The target is a discoidin domain-containing protein from Bacteroides uniformis.

Target sequence: MLTARLFDGEKPIGKSLHLRTDYHKGIGKKITYAPGGRYYQHKEVYKGGGDAGLLDGLRGGKSYMDGRWQDFCPNDLDAIIDLGEVTAIHRVMANFMQIRTPQVFLPAKVEVWASVDGKNFTLLGSDICSEEEAGKDVIFRDFGWIGTPTEARYVRFHAIQGKKQFLFTDEIVIQ

Starting binder sequence: RERIDGREYVVFRARLREPRSGRRLELVVAVPAEELDLSDEASRALLAIARSFAASQGARIAESRGLELLEVTS

All structures and binding effects here are model predictions, and experiments might show something different.

## Round 1

The binder's Ala42, in its first helix, packs against the target's Tyr23. How would Ala42 to Glu change predicted engagement with the target?

Prediction: It strengthens engagement, and this design becomes the reference, the one that later rounds build on and are compared with. Glu42 still packs against Tyr23. A longer side chain with a charged tip may suit this loop, though no new contact explains the gain.

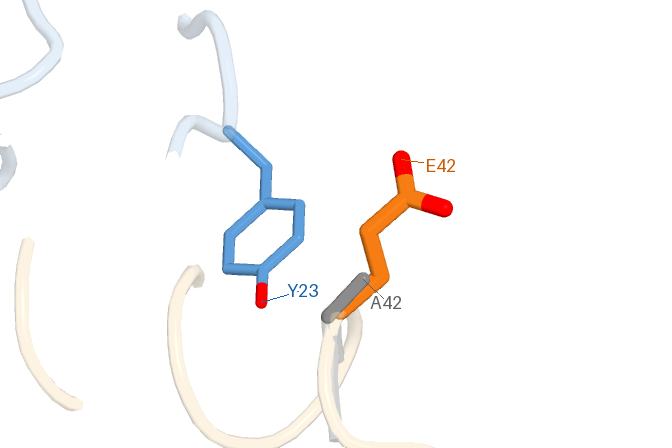
Ala42 to Glu beside the target's Tyr23, with the old binder overlaid on the new pose, the old side chain gray, the new one orange and target residues blue. Each close-up shows one of several predicted models, with close polar atoms joined by dashes; some don't hold up in repeat predictions, and the text doesn't count them.

## Round 2

The binder's Leu16 grazes the target's Leu6, and Leu27, in the third strand, packs against target Arg5 and Leu6. In the helix, Glu42 meets target Tyr23, and Phe53 meets target Leu2, Leu19 and Leu58. What happens to predicted binding with Leu16 to Phe, Leu27 to Phe, Glu42 to Asp and Phe53 to Tyr?

Prediction: Binding probably deteriorates, so the reference stays. Phe16 packs against Leu6, Phe27 adds target Ala4, and Tyr53 keeps its neighbours. However, the shorter Asp42 hardly reaches Tyr23, and binder Leu25 loses target Leu6 and Ile13. Those losses, or a hydroxyl among leucines, may outweigh the added packing.

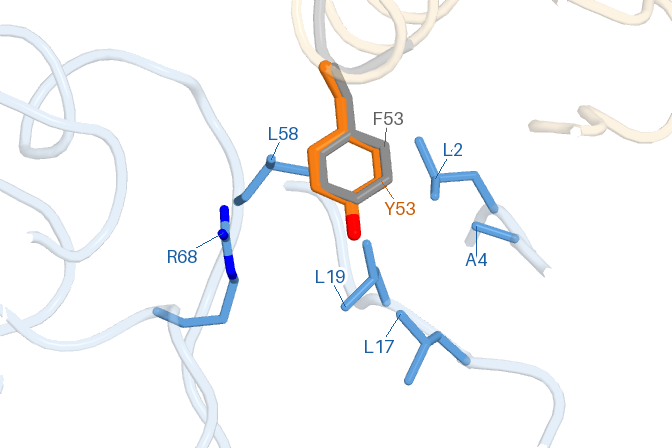
Phe53 to Tyr, with target Leu2, Leu19 and Leu58.

## Round 3

The binder's Leu25 packs against target Leu6, Asp8 and Ile13, and Leu27 against target Arg5 and Leu6. Binder Glu41 packs against and hydrogen-bonds to target Tyr23, while Arg60 forms a salt bridge with target Glu44 near the like-charged Arg68. True or false: with Leu25 to Tyr, Leu27 to Gln, Glu41 to Phe and Arg60 to Glu, predicted binding falls below the reference.

Prediction: True, it is expected to bind less well. Gln27 hydrogen-bonds to the Leu6 backbone but loses Arg5, and Tyr25 loses Leu6. The Tyr23 hydrogen bond, the salt bridge and the packing by binder Glu42 also go. Any of these could contribute, and the reference stays.

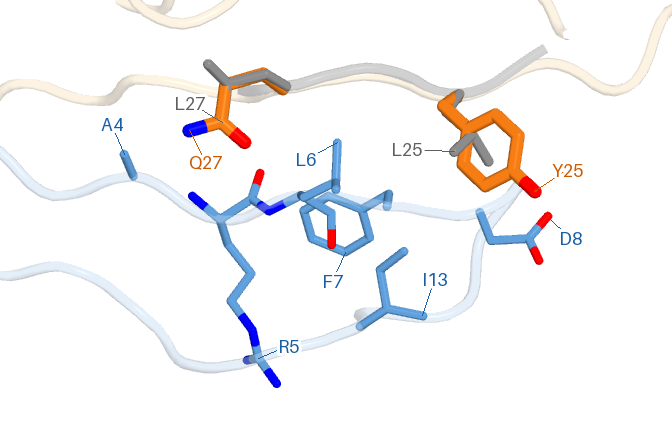
Leu25 to Tyr and Leu27 to Gln, with target Arg5, Leu6, Asp8 and Ile13.

## Round 4

The binder's Glu26 makes a backbone hydrogen bond with target Phe7. Its Glu42 packs against target Tyr23, Leu46 against target Thr21, and Phe53 against the three target leucines. How would Glu26 to Gln, Glu42 to Leu, Leu46 to Arg and Phe53 to Tyr change predicted engagement?

Prediction: It weakens engagement, and the set is dropped. Gln26 adds a hydrogen bond to the target's Gly9 backbone, but Arg46 only brushes Thr21, and Tyr53 trades Leu2 for Ala4. Leu42 keeps Tyr23, while binder Glu41 stops packing there. Looser helix packing may be responsible, though no substitution is isolated.

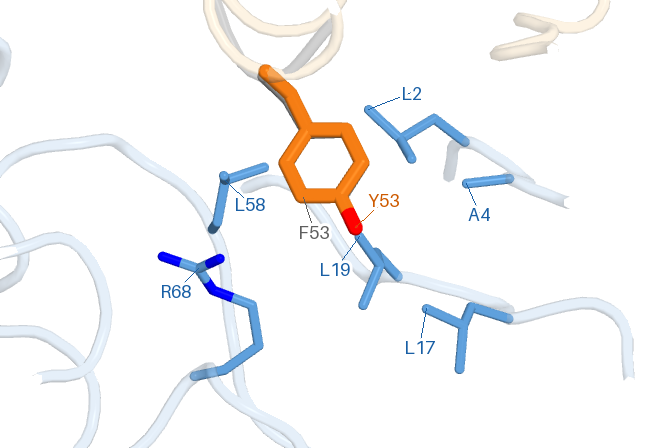
Phe53 to Tyr, with target Leu2, Ala4, Leu19 and Leu58.

## Round 5

The binder's Glu42 lies against target Tyr23. What happens to predicted binding with Glu42 to Met alone?

Prediction: Binding probably deteriorates, so Glu42 stays. Met42 packs against Tyr23, but neighbouring Glu41 no longer does. Length alone seems insufficient here, and the glutamate's charge may also help the helix sit against this loop.

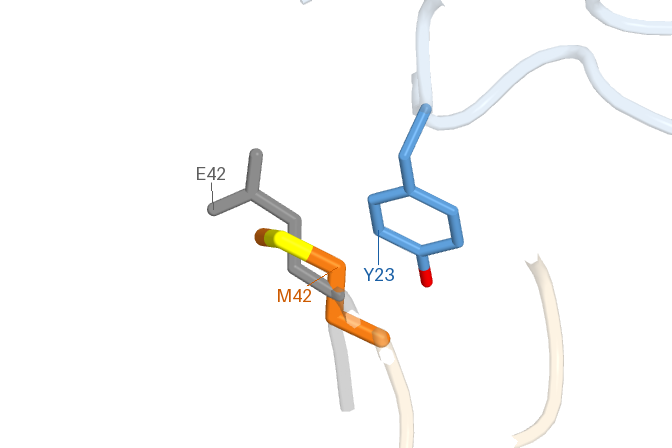
Glu42 to Met, beside target Tyr23.

## Round 6

The binder's Leu16 grazes target Leu6, and Ala45 packs against target Tyr23. Binder Arg23 and Arg60 form salt bridges with target Asp8 and Glu44, respectively. True or false: with Leu16 to Ile, Arg23 to Met, Ala45 to Met and Arg60 to Thr, predicted binding falls below the reference.

Prediction: False; it is expected to bind about as well, and the reference stays. Ile16, Met23 and Thr60 make no lasting target contact, while Met45 touches both Tyr23 and target Ile27. The salt bridges may matter little, or their loss may be offset by this packing and by removing a positive charge near target Arg68.

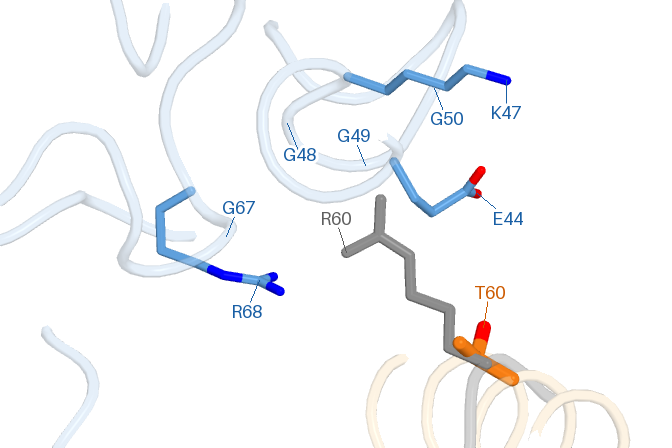
Arg60 to Thr, with target Glu44 and Arg68.

## Round 7

The binder's Leu27 packs against target Arg5 and Leu6, and Ala30 makes a backbone hydrogen bond with target Thr3. Binder Leu46 packs against target Thr21, while Gln57 grazes target Leu17 and Arg68. How would Leu27 to Phe, Ala30 to Leu, Leu46 to Ile and Gln57 to Glu change predicted engagement?

Prediction: It strengthens engagement, and all four enter the new reference. Phe27 adds target Ala4 and Leu17. Leu30 keeps the backbone bond, while Ile46 and Glu57 touch the target only lightly. Binder Val31 and Ala50 take over target Leu2 from Val29 and Phe53, and Val29 moves to Ala4.

The ring plausibly fills a hydrophobic patch better, but it also appeared in the weaker design of round 2, so the credit belongs to the set.

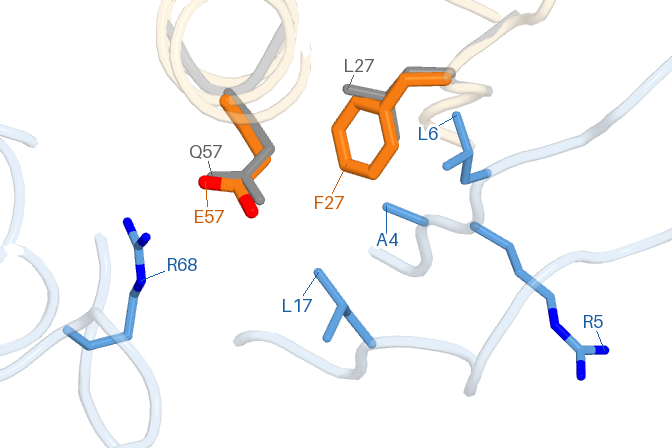
Leu27 to Phe and Gln57 to Glu, with target Ala4, Arg5, Leu6, Leu17 and Arg68.

## Round 8

The binder's Leu25 now packs against target Leu6, Phe7, Asp8 and Ile13. What happens to predicted binding with Leu25 to Phe?

Prediction: Binding probably stays level, and Leu25 is kept. Phe25 holds only Asp8 and Ile13, but binder Arg24 gains a backbone hydrogen bond with target Gly9, which may compensate.

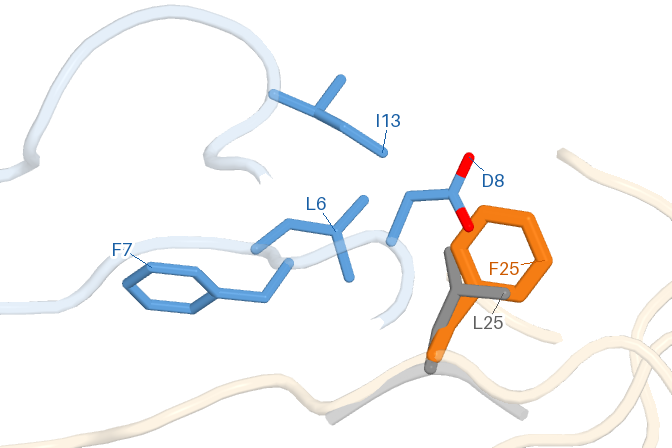
Leu25 to Phe, with target Leu6, Phe7, Asp8 and Ile13.

## Round 9

The binder's Glu26 pairs with target Phe7, backbone to backbone. True or false: with Glu26 to Leu, predicted binding falls below the reference.

Prediction: False; it is expected to bind just as well. Leu26 makes the same hydrogen bond, which needs no side-chain atoms. The reference stays.

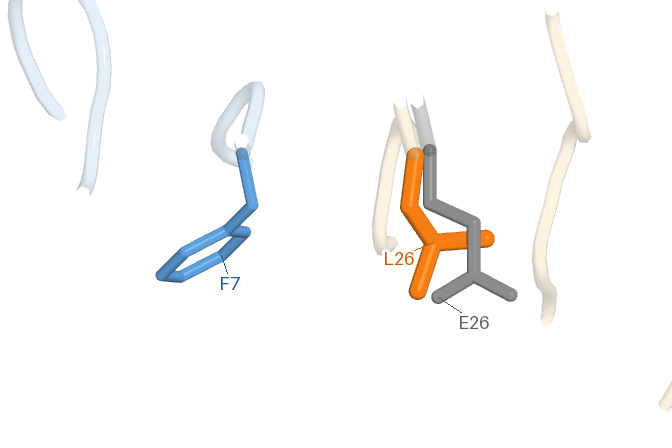
Glu26 to Leu, beside target Phe7.

## Round 10

Binder Glu26 holds target Phe7 through its backbone. How would Glu26 to Met change predicted engagement?

Prediction: It leaves engagement essentially unchanged, as it does the reference. Met26 keeps the bond, and its flexible nonpolar side chain finds no new partner.

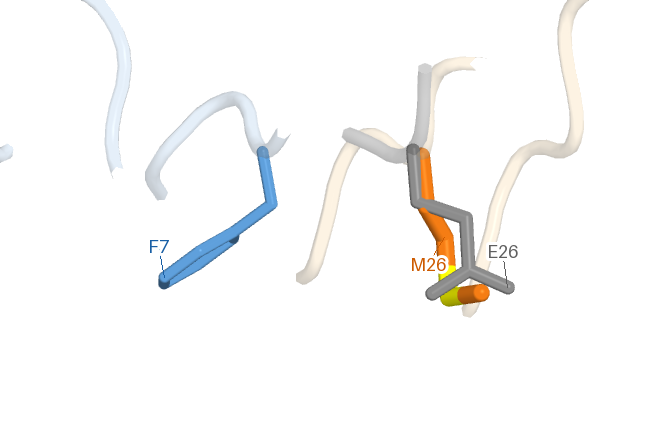
Glu26 to Met, beside target Phe7.

## Round 11

The binder's Leu16 grazes target Leu6, Glu26 pairs with target Phe7, and Glu42 meets target Tyr23. Binder Phe27 covers target Ala4, Arg5, Leu6 and Leu17. What happens to predicted binding with Leu16 to Phe, Glu26 to Arg, Phe27 to Tyr and Glu42 to Met?

Prediction: Binding probably deteriorates sharply, and the set is dropped. Phe16 packs against Leu6, and Arg26 adds packing with Phe7 and a salt bridge to target Glu10. However, Tyr27 loses Leu17, and binder Leu25, Val29 and Val31 each lose a hydrophobic partner.

The new hydroxyl may fit this patch poorly, and Met42, though still against Tyr23, was unfavorable alone in round 5. Added contacts need not mean a better design.

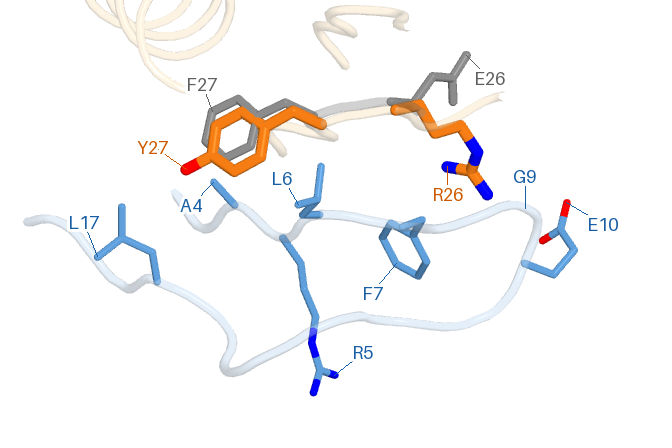
Phe27 to Tyr and Glu26 to Arg, with target Ala4, Leu6, Phe7, Glu10 and Leu17.

## Round 12

Binder Glu26 is hydrogen-bonded to the backbone of target Phe7. True or false: with Glu26 to Ile, predicted binding falls below the reference.

Prediction: False; it is expected to bind equally well. Ile26 preserves the bond, and its branched shape, usually comfortable in strands, brings no evident advantage. The reference stays.

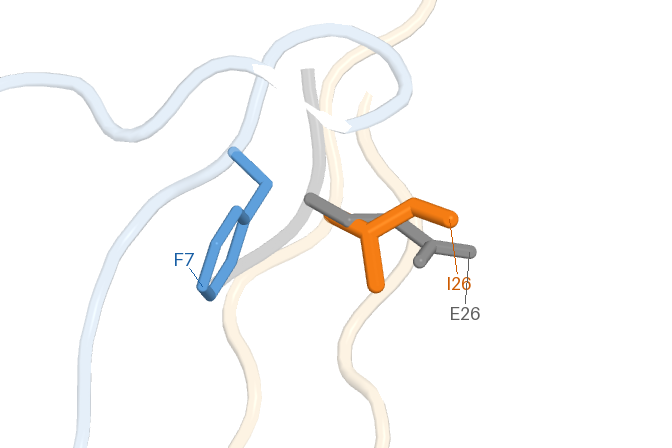
Glu26 to Ile, beside target Phe7.

## Round 13

Binder Glu26 links to target Phe7 through main-chain atoms. How would Glu26 to Asn change predicted engagement?

Prediction: It leaves engagement about the same, and Glu26 remains. The shorter, neutral Asn26 keeps the link, suggesting that neither length nor negative charge is needed.

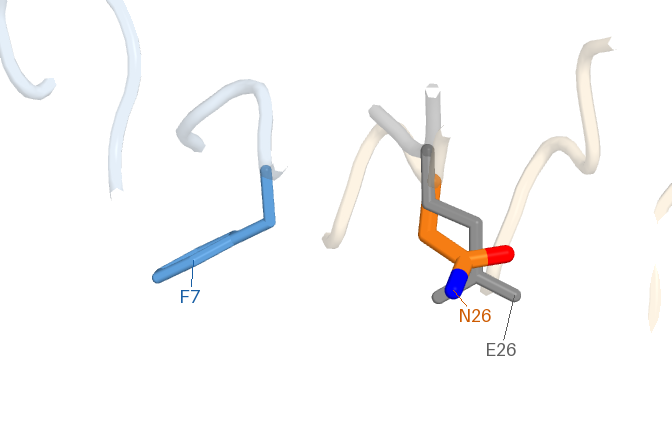
Glu26 to Asn, beside target Phe7.

## Round 14

Binder Glu26 sits opposite target Phe7, sharing a backbone hydrogen bond. What happens to predicted binding with Glu26 to Val?

Prediction: Binding probably stays level, so the reference stands. Val26 pairs in the same way, again suggesting that this position works through its backbone.

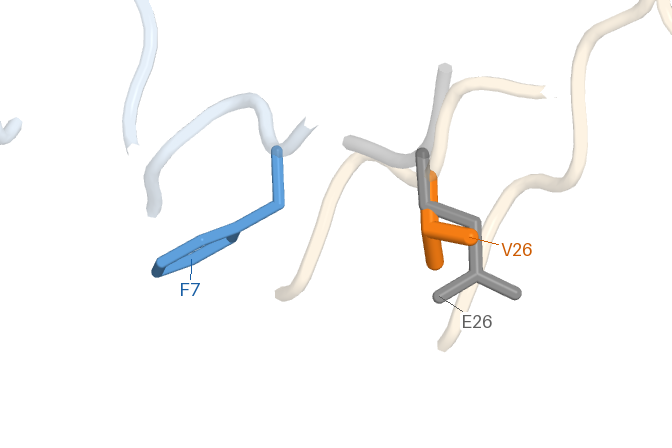
Glu26 to Val, beside target Phe7.

## Round 15

The binder's Phe27 packs against target Ala4, Arg5, Leu6 and Leu17. True or false: with Phe27 to His, predicted binding falls below the reference.

Prediction: True, it is expected to bind less well, so Phe27 stays. His27 loses Ala4 and Leu17, and binder Val29 also loses Ala4, although Phe53 regains target Leu2. The smaller, more polar ring probably fills this hydrophobic patch less well.

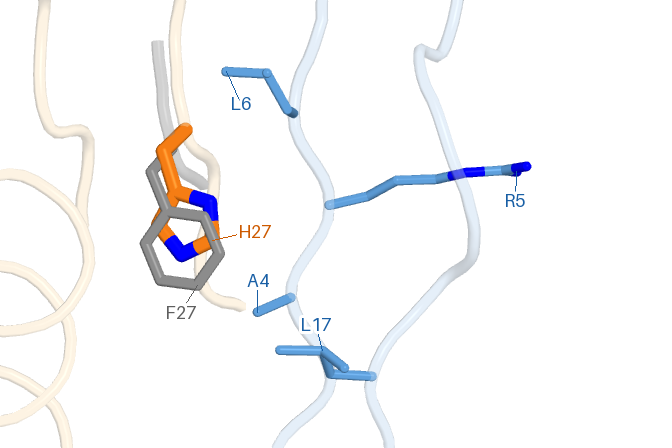
Phe27 to His, with target Ala4, Arg5, Leu6 and Leu17.

## Round 16

The binder's Phe27 covers target Ala4, Arg5, Leu6 and Leu17, and Leu30 pairs with target Thr3. Binder Pro32 grazes target Met1, while Phe53 packs against target Leu19 and Leu58. How would Phe27 to Glu, Leu30 to Tyr, Pro32 to Phe and Phe53 to Leu change predicted engagement?

Prediction: It weakens engagement greatly, and the set is dropped. The binder has no reliable placement, so new contacts cannot be read. A charge in the hydrophobic patch and a smaller residue at 53 are plausible causes.

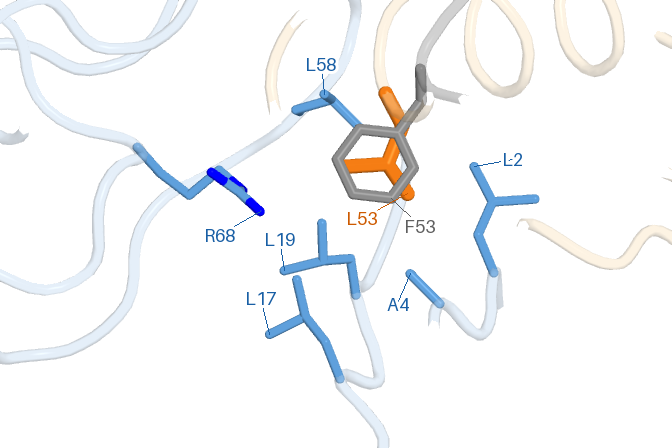
Phe53 to Leu, with target Leu19 and Leu58.

## Round 17

The binder's Arg23 forms a salt bridge with target Asp8, and Glu26 pairs with target Phe7. Binder Val29 packs against target Ala4, and Phe53 against target Leu19 and Leu58. What happens to predicted binding with Arg23 to Pro, Glu26 to Asp, Val29 to Met and Phe53 to Leu?

Prediction: Binding probably deteriorates sharply, and the reference stays. The binder's position is again too uncertain to assign contacts. Proline and aspartate tend to disfavor strands and may disturb the pairing. Leu53 recurs from round 16, making it suspect, though it is never tried alone.

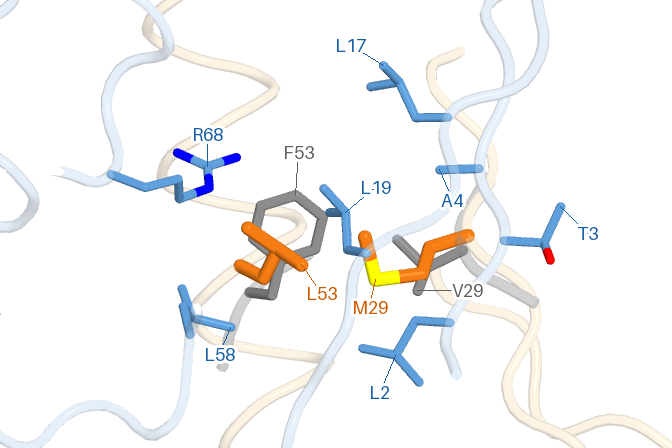
Phe53 to Leu and Val29 to Met, with target Ala4, Leu19 and Leu58.

## Round 18

The binder's Ala45, in the helix, packs against target Tyr23. True or false: with Ala45 to Gly, predicted binding falls below the reference.

Prediction: False; it is expected to bind better, and becomes the reference. Gly45 only skims Tyr23, while target Leu2 returns from binder Val31 and Ala50 to Val29 and Phe53. Removing the methyl may let the binder settle differently. Simple crowding is a doubtful explanation, since the larger Met45 was tolerated within the set in round 6.

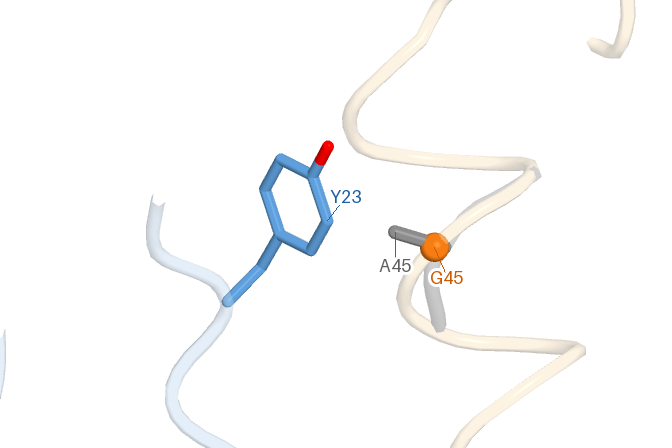
Ala45 to Gly, beside target Tyr23.

## What the predictions favor

The round 18 design is the best overall, with a confidently modelled interface and far better predicted binding than the start. It carries Leu27 to Phe, Ala30 to Leu, Ala42 to Glu, Ala45 to Gly, Leu46 to Ile and Gln57 to Glu.

Final binder sequence: RERIDGREYVVFRARLREPRSGRRLEFVVLVPAEELDLSDEESRGILAIARSFAASEGARIAESRGLELLEVTS

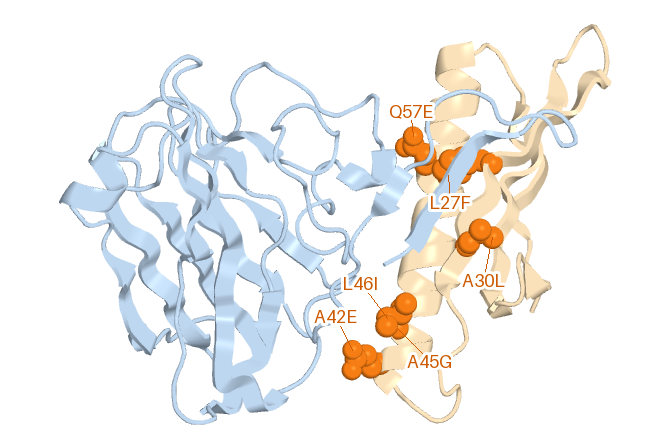
The final complex, with the target pale blue, the binder pale orange and side chains that differ from the start as orange spheres.

The predictions favor a binder strand whose positions 26, 28 and 30 pair with the backbone of target Phe7, Arg5 and Thr3. Position 26 accepts varied side chains. Hydrophobic residues support the pairing: binder Leu25 against target Leu6 and Ile13, Val29 against target Leu2 and Ala4, and especially Phe27, reaching target Ala4 and Leu17.

In the binder's helix, they favor keeping Phe53 against target Leu2, Leu19 and Leu58, alongside Ile49. Ile61 and Arg65, never varied, also cover target Leu6. Around target Tyr23, they favor glutamates at binder positions 41 and 42 and glycine at 45. The salt bridges from binder Arg23 and Arg60 appear less essential.

The clearest things to avoid in the binder are His27 and Met42, each unfavorable alone. Other polar residues at 27, Tyr or Leu at 53, and strand-disrupting residues also warrant caution, though that evidence comes only from combined substitutions.